Side-chain replacements in an antibody Fv designed against probable endopeptidase p60

The target is probable endopeptidase p60 from Clavibacter sp.

Target sequence: MAFAKKQVLARKPYVWGDEGPNTFDCSGLVYAAYRSAGLGWPNWDRLNSSLYFSYTKHVPLSQLEPGDLLFYSYKGTVNTIHHISIYAGNGMMWEANSKDKGLLFSNIYSVKGLMPYGGRV

Starting Fv, numbered sequentially along each chain: VH: EVQLVQSGAEVKKPGDSLKISCKGSGYTFTDYWIGWVRQKPGKGLEWMGIIRPSDSKTRYSPSSLGQVSISVDKSISTAYLQWSSLKASDTAMYYCARLMLIDDYSDSNFYYDYWGQGTLVTVSS VL: QSVLTQPPSVSAAPGQKVTISCSGSNSILGLFQASWYQQLPETAPKLLIYEDDERASGIPDRFSGSKSGTSATLGITGLQTGDEADYYCGTPDNNPTGYVFGTGTKVTVL

Predicted starting complex, target first:
């Protein structure tokens, strides 16, 4: 959480395929944030959004806790997942959004296709 | 028109070095990763690795790691595949291909939309 | 390392329909979208289908893609002699930038 906030406040850019320290994509930010905190499973893997969905415990949106992962899909299916973020609490998230928008602190409904389950590491 | 034009066929001996090229045109070269794909005689396509031309960030398949080097010269929009010491088993057709994202937001899905014509490498004694 | 398995060959007469299956190890096609590539004899591969079922520019609608669970399918209707080629499925794999191609299917027009 603190790592993601720091990168957003520093206005770090979005670049596809990156996981820091200077540029991130959506799953790269999740990777770096968890690695910086010493969280996640042993040797915390650099995965993409669909793989993080596959390997996390799924929790209903009503049971989200800060640090849980949020997933977004075009068709409600795993293979159409296009985005991942870190839940910040109070309906808000930390995200690496896109090349044009960069890293943001935003409402969880501001990205299309929020899936009905988040992921708990 | 997007084009990837590769260097000509090569006939080499085991132990020779070799560097083959792939020149991109008709688009902004540094905006797209370039992948390399091997096809051994009578066999299927095998993904070897990719490079991001803007900063030379690379990824290799397990079978290619430590066996071949991928590089770019972005000033001339050209990617390279290079061996320090060829083996007979390196005999294959080598393709470069441009990586395309499904959109500006997705981190998960991509495909190869344009391909070079191929470079045949023959390694025999 | 992920594997995409295809039948080695299929054949049919002109005007007929063929289908080519692509099955992924480790449920990879349930996690990622499939693409299909055509390789005509002595030529480079060409993109046919991306995002499971979207045709690339200039590809006629007799080529179609579909996905069911962890299996992808390429369909070719109105088979023509010019369709005789090798066909490969492909998908991202366990690396955010890694990729895997299917084992390939030779289509023969009788």
């Amino acid at each position: 959480m603190a790592f993601a906030k720091k990168q957003v406040l520093a206005r770090k850019p979005y670049v596809w395929g990156d996981e820091g320290p200077n540029t991130f994509d959506c799953s790269g930010l999740v990777y770096a944030a968890y690695r910086s905190a010493g969280l996640g499973w042993p040797n915390w893997d650099r995965l993409n959004s669909s793989l993080y969905f596959s390997y996390t415990k799924h929790v209903p949106l009503s049971q989200l806790e800060p640090g849980d992962l949020l997933f977004y899909s075009y068709k409600g299916t795993v293979n159409t997942i296009h985005h991942i973020s870190i839940y910040a609490g109070n309906g808000m998230m930390w995200e690496a959004n896109s090349k044009d928008k960069g890293l943001l602190f935003s409402n969880i409904y501001s990205v299309k296709g929020l899936m009905p389950y988040g992921g708990r590491v | 028109e997007v084009q990837l034009v590769q260097s000509g066929a090569e006939v080499k001996k085991p132990g020779d070095s070799l560097k083959i090229s792939c020149k991109g045109s008709g688009y902004t070269f540094t905006d797209y990763w370039i992948g390399w794909v091997r096809q051994k005689p009578g066999k299927g396509l095998e993904w070897m690795g990719i490079i991001r031309p803007s900063d030379s960030k690379t990824r290799y398949s397990p079978s290619s790691l430590g066996q071949v080097s991928i590089s770019v010269d972005k000033s001339i929009s050209t990617a390279y595949l290079q061996w320090s010491s060829l083996k007979a088993s390196d005999t294959a057709m080598y393709y470069c291909a441009r990586l395309m994202l499904i959109d500006d937001y997705s981190d998960s899905n991509f495909y190869y939309d344009y391909w070079g014509q191929g470079t045949l490498v023959t390694v025999s004694s | 390392q992920s594997v995409l398995t295809q039948p080695p060959s299929v054949s049919a007469a002109p005007g007929q329909k063929v289908t080519i299956s692509c099955s992924g190890s480790n449920s990879i096609l349930g996690l990622f979208q499939a693409s299909w590539y055509q390789q005509l004899p002595e030529t480079a591969p060409k993109l046919l289908i991306y995002e499971d079922d979207e045709r690339a520019s200039g590809i006629p609608d007799r080529f179609s893609g579909s996905k069911s669970g962890t299996s992808a399918t390429l369909g070719i209707t109105g088979l023509q002699t010019g369709d005789e080629a090798d066909y490969y499925c492909g998908t991202p794999d366990n690396n955010p930038t890694g990729y895997v191609f299917g084992t390939g299917t030779k289509v023969t027009v009788l």

All structures are computer models, and all effects on binding are predicted from them rather than measured.

1. Heavy-chain Y105T and D107Q replace a tyrosine resting on target S98 and an aspartate that hydrogen-bonds to target S27 and S49, close to C26 and the like-charged D25. Predicted binding is weaker, so the starting design remains the parent. The mutant has no reliable placement on the target, and the two effects cannot be separated.

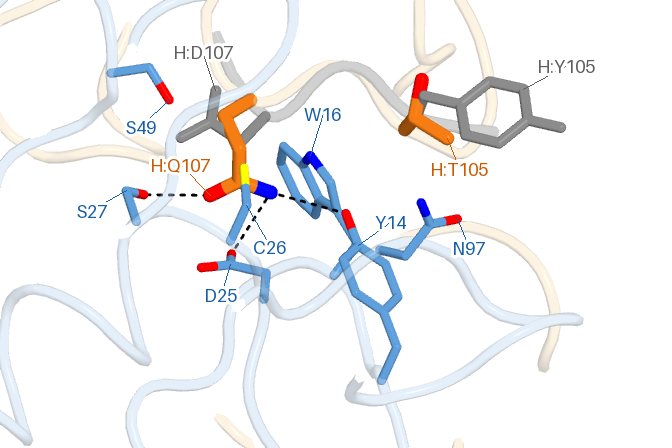
Heavy-chain D107Q and Y105T near target D25, S27 and S49, with old side chains gray, new ones orange and target residues blue. Throughout, dashed lines are the polar contacts of just the one model drawn; a bond that most other predictions lack is treated as absent in the text.

2. Heavy-chain L101G removes a leucine lying against target W16, while heavy-chain D104Y replaces an aspartate that grazes target Y14 and S98. The mutant underperforms in silico and is dropped. Its contacts are uncertain, but glycine plausibly leaves the target tryptophan less well covered.

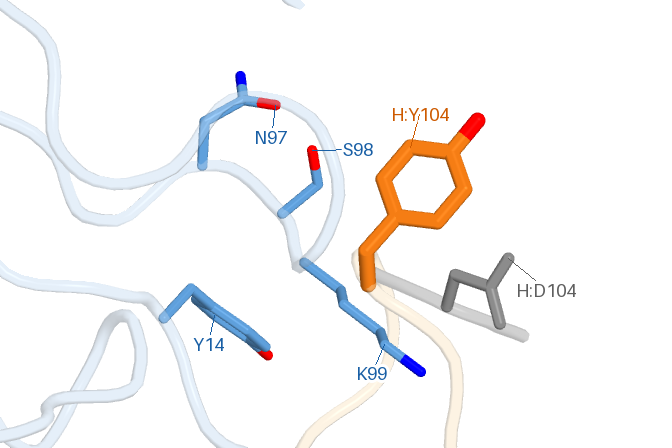
Heavy-chain D104Y beside target Y14, S98 and K99.

3. Heavy-chain D103S, Y105S and D107S change residues that contact target Y74, S98 and the S27/S49 site, respectively. Computed binding goes down, and the parent stays. No dependable binding mode emerges; serine may be too short to preserve some of these contacts.

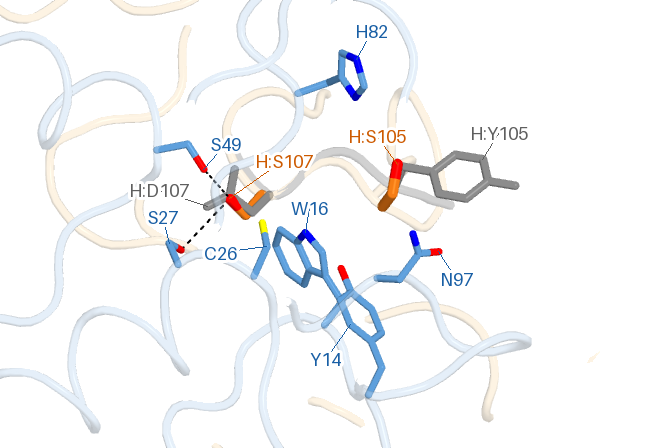
Heavy-chain D107S and Y105S with target S27, S49 and H82.

4. Heavy-chain D104Y and D107W put aromatic rings in place of the aspartates that skim target Y14 and bond to target S27 and S49. The pair is predicted to weaken binding and is not kept. The geometry is unresolved, although tryptophan probably fits poorly where a small hydrogen-bond acceptor sits.

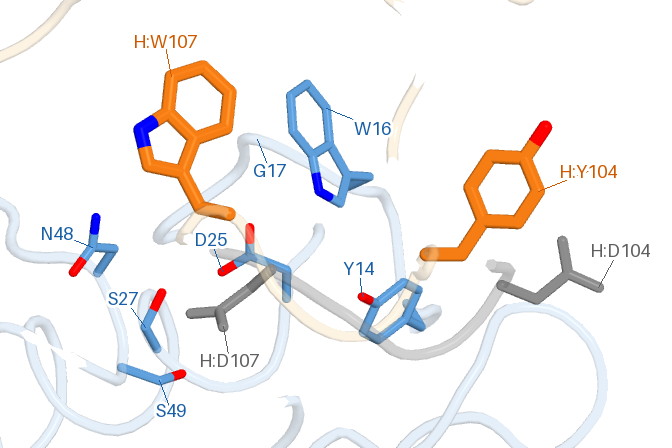
Heavy-chain D107W and D104Y with target Y14, S27 and S49.

5. Heavy-chain F110Y adds a hydroxyl to a ring against target W16. Light-chain L31A shortens a residue that touches target S54 and bonds through its backbone to target S50. Predicted binding is stronger, and this mutant becomes the parent. The W16 packing and S50 bond persist, the S54 contact goes, and heavy-chain D107 no longer lies close to target D25. Reduced charge repulsion may help, but neither replacement can be credited alone.

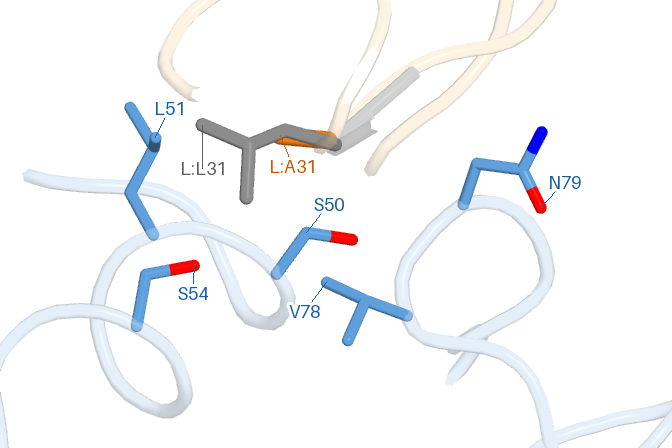
Light-chain L31A beside target S50, L51 and S54.

6. Heavy-chain S108N changes a serine bonded to target S50, and light-chain P96F changes a proline against target R46. Computed binding goes up, and both are carried forward. Heavy-chain N108 keeps its bond and adds others to target N48 and the I81 backbone, while the heavy-chain D107 backbone also bonds to N48. Light-chain F96 spreads across target W16, G17 and R46. The amide's longer reach and the ring's broader surface may both contribute.

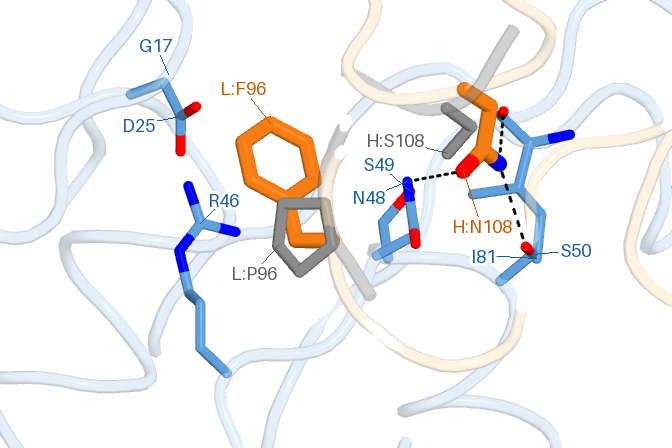
Heavy-chain S108N and light-chain P96F with target R46, N48, S50 and I81.

7. Heavy-chain W33V replaces a ring against target W16, while light-chain Q33S and D52T replace residues that respectively touch and hydrogen-bond to target N79. Predicted binding is much weaker, leaving the parent in place. The complex cannot be modelled with confidence; smaller side chains may undermine both patches at once.

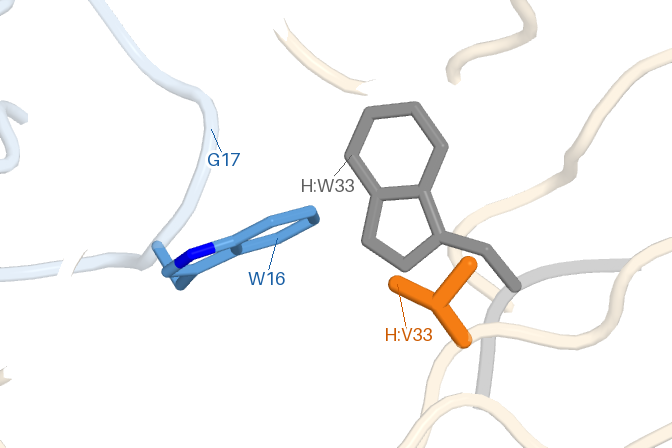
Heavy-chain W33V beside target W16 and G17.

8. Heavy-chain R52K alters an arginine that forms a salt bridge with target D18 and bonds to the target W16 backbone. Heavy-chain D104P alters a marginal contact with target Y14. The mutant underperforms in silico and is discarded. Lysine keeps the salt bridge but loses the backbone bond, and proline stays marginal. Heavy-chain D55 now approaches the like-charged target D18, and bonds from heavy-chain N108 to target N48 and light-chain D52 to target N79 disappear. Arginine's branched hydrogen-bonding group may supply more than charge alone.

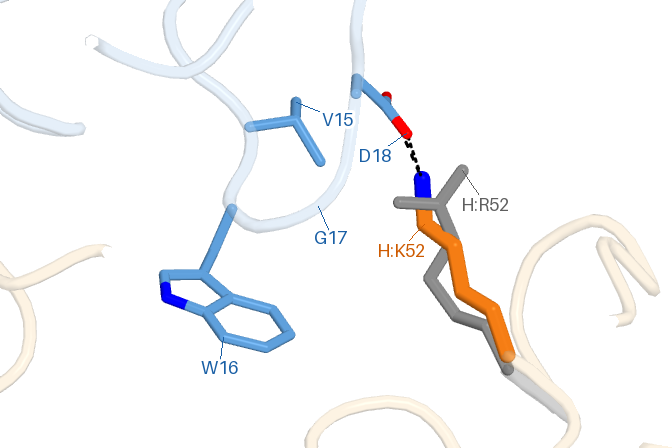
Heavy-chain R52K beside target W16 and D18.

9. Heavy-chain Y105E replaces the ring on target S98, at a position whose backbone bonds to target Y14. Heavy-chain D107Y replaces the aspartate lodged among target C26, S27, N48 and S49. Computed binding goes down sharply, and the parent is retained. No trustworthy structure results, but a bulky ring would plausibly disrupt the aspartate's polar network.

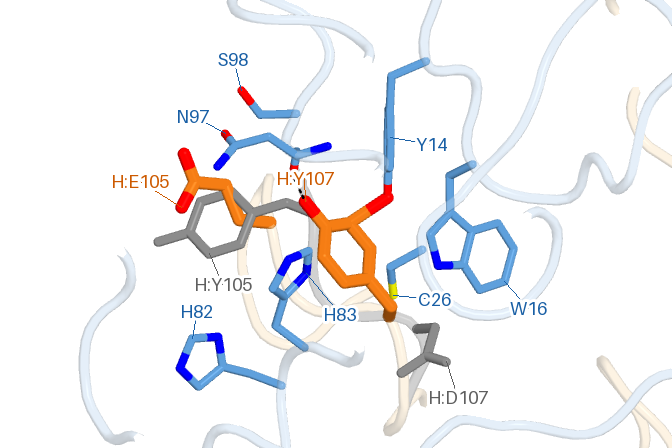
Heavy-chain D107Y and Y105E with target Y14, C26 and S98.

10. Heavy-chain D103E lengthens a residue bonded to target Y74, light-chain A31G trims one whose backbone bonds to target S50, and light-chain F96H changes the ring on target W16, G17 and R46. Together they are predicted to weaken binding greatly, and none is kept. The new contacts cannot be assigned. Altered reach, a looser loop and a more polar ring are all possible causes.

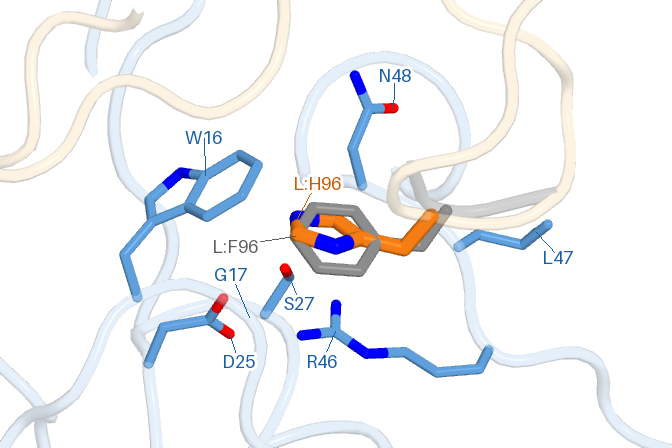
Light-chain F96H beside target W16, G17 and R46.

11. Light-chain L29I and G30N change residues that brush target N79 and, for the glycine, V78. Predicted binding is essentially unchanged, so the parent stays. The isoleucine makes no lasting contact, and the asparagine remains peripheral. Light-chain S27, A31 and F96 gain packing with target Y55, L51 and N48, respectively, while heavy-chain D107 loses its backbone bond to N48. These shifts may cancel.

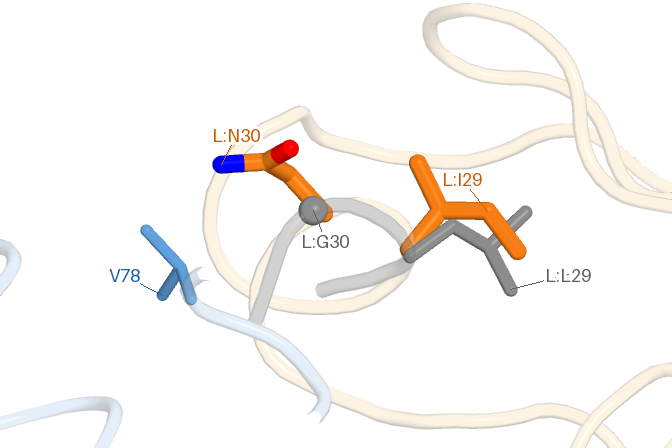
Light-chain G30N and L29I near target V78.

12. Light-chain G30Q adds a side chain at the fringe of target V78 and N79, and light-chain F96L removes the ring over target W16, G17 and R46. Computed binding goes down, and neither is adopted. Light-chain Q30 forms a backbone-to-backbone bond with target N79, while L96 keeps the ring's partners and also touches and bonds to target N48. However, heavy-chain D107 and N108 lose their bonds to N48, a cost that may outweigh the new contacts.

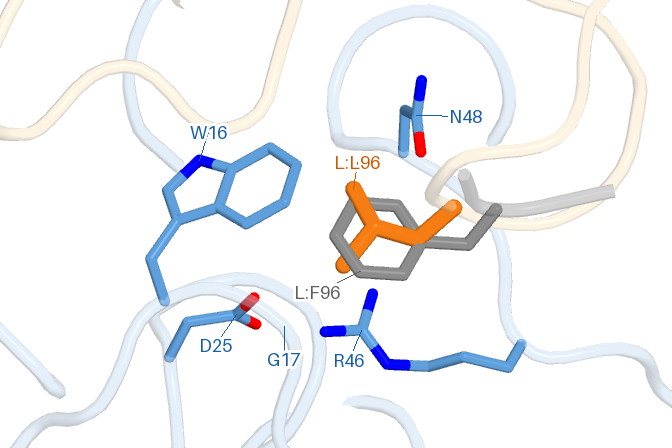
Light-chain F96L beside target W16, R46 and N48.

13. Heavy-chain D104P and Y105N accompany light-chain N95K. The aspartate grazes target Y14, the tyrosine rests on target S98 with a backbone bond to Y14, and the light-chain asparagine has no persistent partner. The mutant outperforms the parent in silico and succeeds it. Heavy-chain N105 keeps the tyrosine's contacts and bonds to the target K99 backbone, while the proline and lysine touch the target only lightly. Heavy-chain S106 and N108 gain bonds to the target H82 and S49 backbones, and heavy-chain Y110 takes over from N108 in bonding to target N48. A better-seated CDR-H3 loop is a likely explanation, although no replacement is isolated.

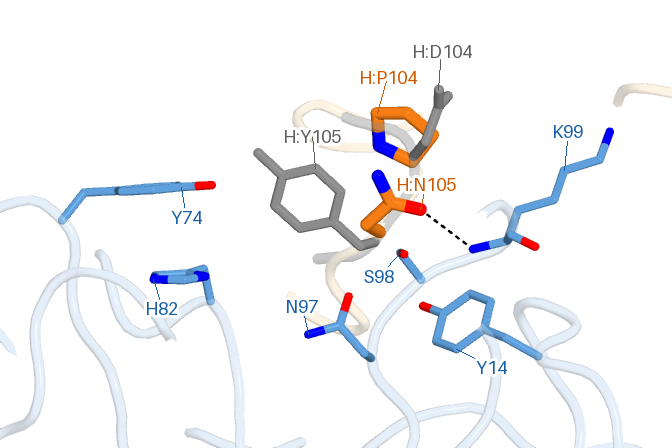
Heavy-chain Y105N and D104P with target Y14, S98 and K99.

14. Heavy-chain S106I replaces a serine that nestles against target H82 and bonds to H82 and W16. Heavy-chain Y110N removes a ring that lies on target W16 and bonds to target N48. Predicted binding is far weaker, and the parent stands. The mutant's placement is uncertain; crowding by isoleucine and lost aromatic packing are both plausible.

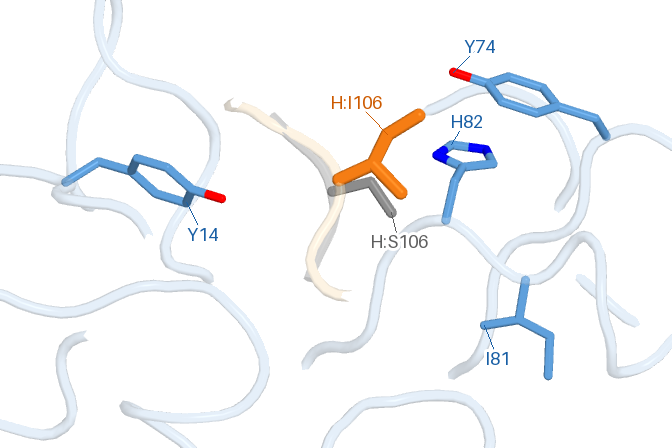
Heavy-chain S106I beside target I81 and H82.

15. Light-chain A31W enlarges the residue whose backbone bonds to target S50, and light-chain Q33S shortens the one against target N79. The pair is predicted to weaken binding and is set aside. The tryptophan keeps the backbone bond, covers target L51, S54 and Y55, and bonds to S54, while the serine bonds to N79. Heavy-chain D107 and N108 lose bonds to target N48 and S49, respectively, but others form in that loop, so the contacts do not clearly explain the result.

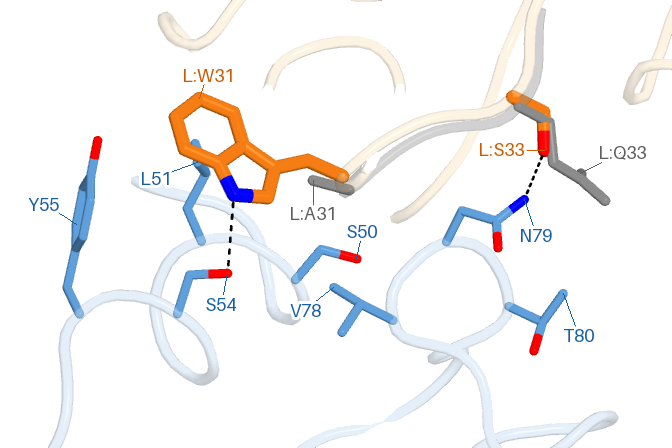
Light-chain A31W and Q33S with target S50, S54, Y55 and N79.

16. Heavy-chain R52N, L101Y and N105S change the arginine engaging target D18 and W16, the leucine on W16, and the asparagine contacting target Y14, S98 and K99. Computed binding goes down steeply, and the parent is kept. The tyrosine still lies against W16, but heavy-chain N52 and S105 make only glancing contacts, and bonds to target N48, S49 and N79 are lost elsewhere. The missing salt bridge and hydrogen bonds probably account for much of the decline.

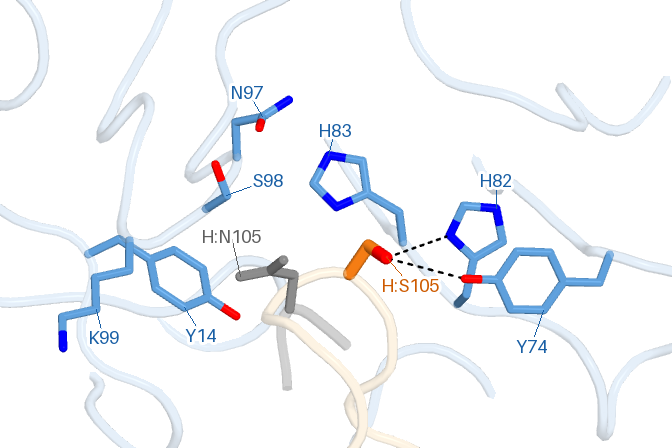
Heavy-chain N105S near target Y14, S98 and K99.

The best design is mutant 13, which carries heavy-chain D104P, Y105N, S108N and F110Y with light-chain L31A, N95K and P96F. Its predicted binding is far stronger than that of the starting Fv, and its interface is modelled with moderate confidence.

Final sequence: VH: EVQLVQSGAEVKKPGDSLKISCKGSGYTFTDYWIGWVRQKPGKGLEWMGIIRPSDSKTRYSPSSLGQVSISVDKSISTAYLQWSSLKASDTAMYYCARLMLIDPNSDNNYYYDYWGQGTLVTVSS VL: QSVLTQPPSVSAAPGQKVTISCSGSNSILGAFQASWYQQLPETAPKLLIYEDDERASGIPDRFSGSKSGTSATLGITGLQTGDEADYYCGTPDNKFTGYVFGTGTKVTVL

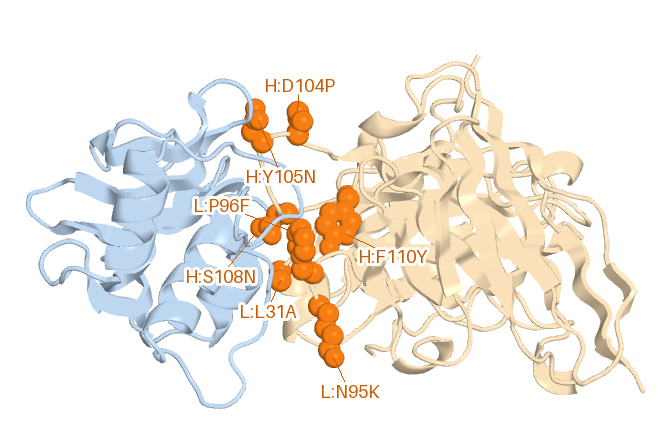
The final complex, with the target pale blue, the Fv pale orange and side chains that differ from the start as orange spheres.

The predictions favor a hydrophobic enclosure for target W16, built from aromatic heavy-chain W33 and Y110, aliphatic heavy-chain L99 and L101, and light-chain F96 and T97. Beside it, target D18 and E19 call for positive partners, supplied by heavy-chain R52, K57 and R59, with arginine apparently preferred at 52.

Along heavy-chain CDR-H3, they favor compact polar side chains: D103 for target Y74, N105 for the target K99 backbone, S106 for target H82, D107 for target S27 and S49, and N108 for target S49, S50 and I81. In the light chain, alanine suffices at 31, where the bond comes from the backbone, while polar Q33 and D52 hold target N79.

The predictions argue against stripping cover from target W16, replacing heavy-chain D107, adding bulk at heavy-chain 106 or light-chain 31, and gaining peripheral contacts at the expense of CDR-H3 hydrogen bonds. Because every mutant combines replacements, each single-position preference remains an inference.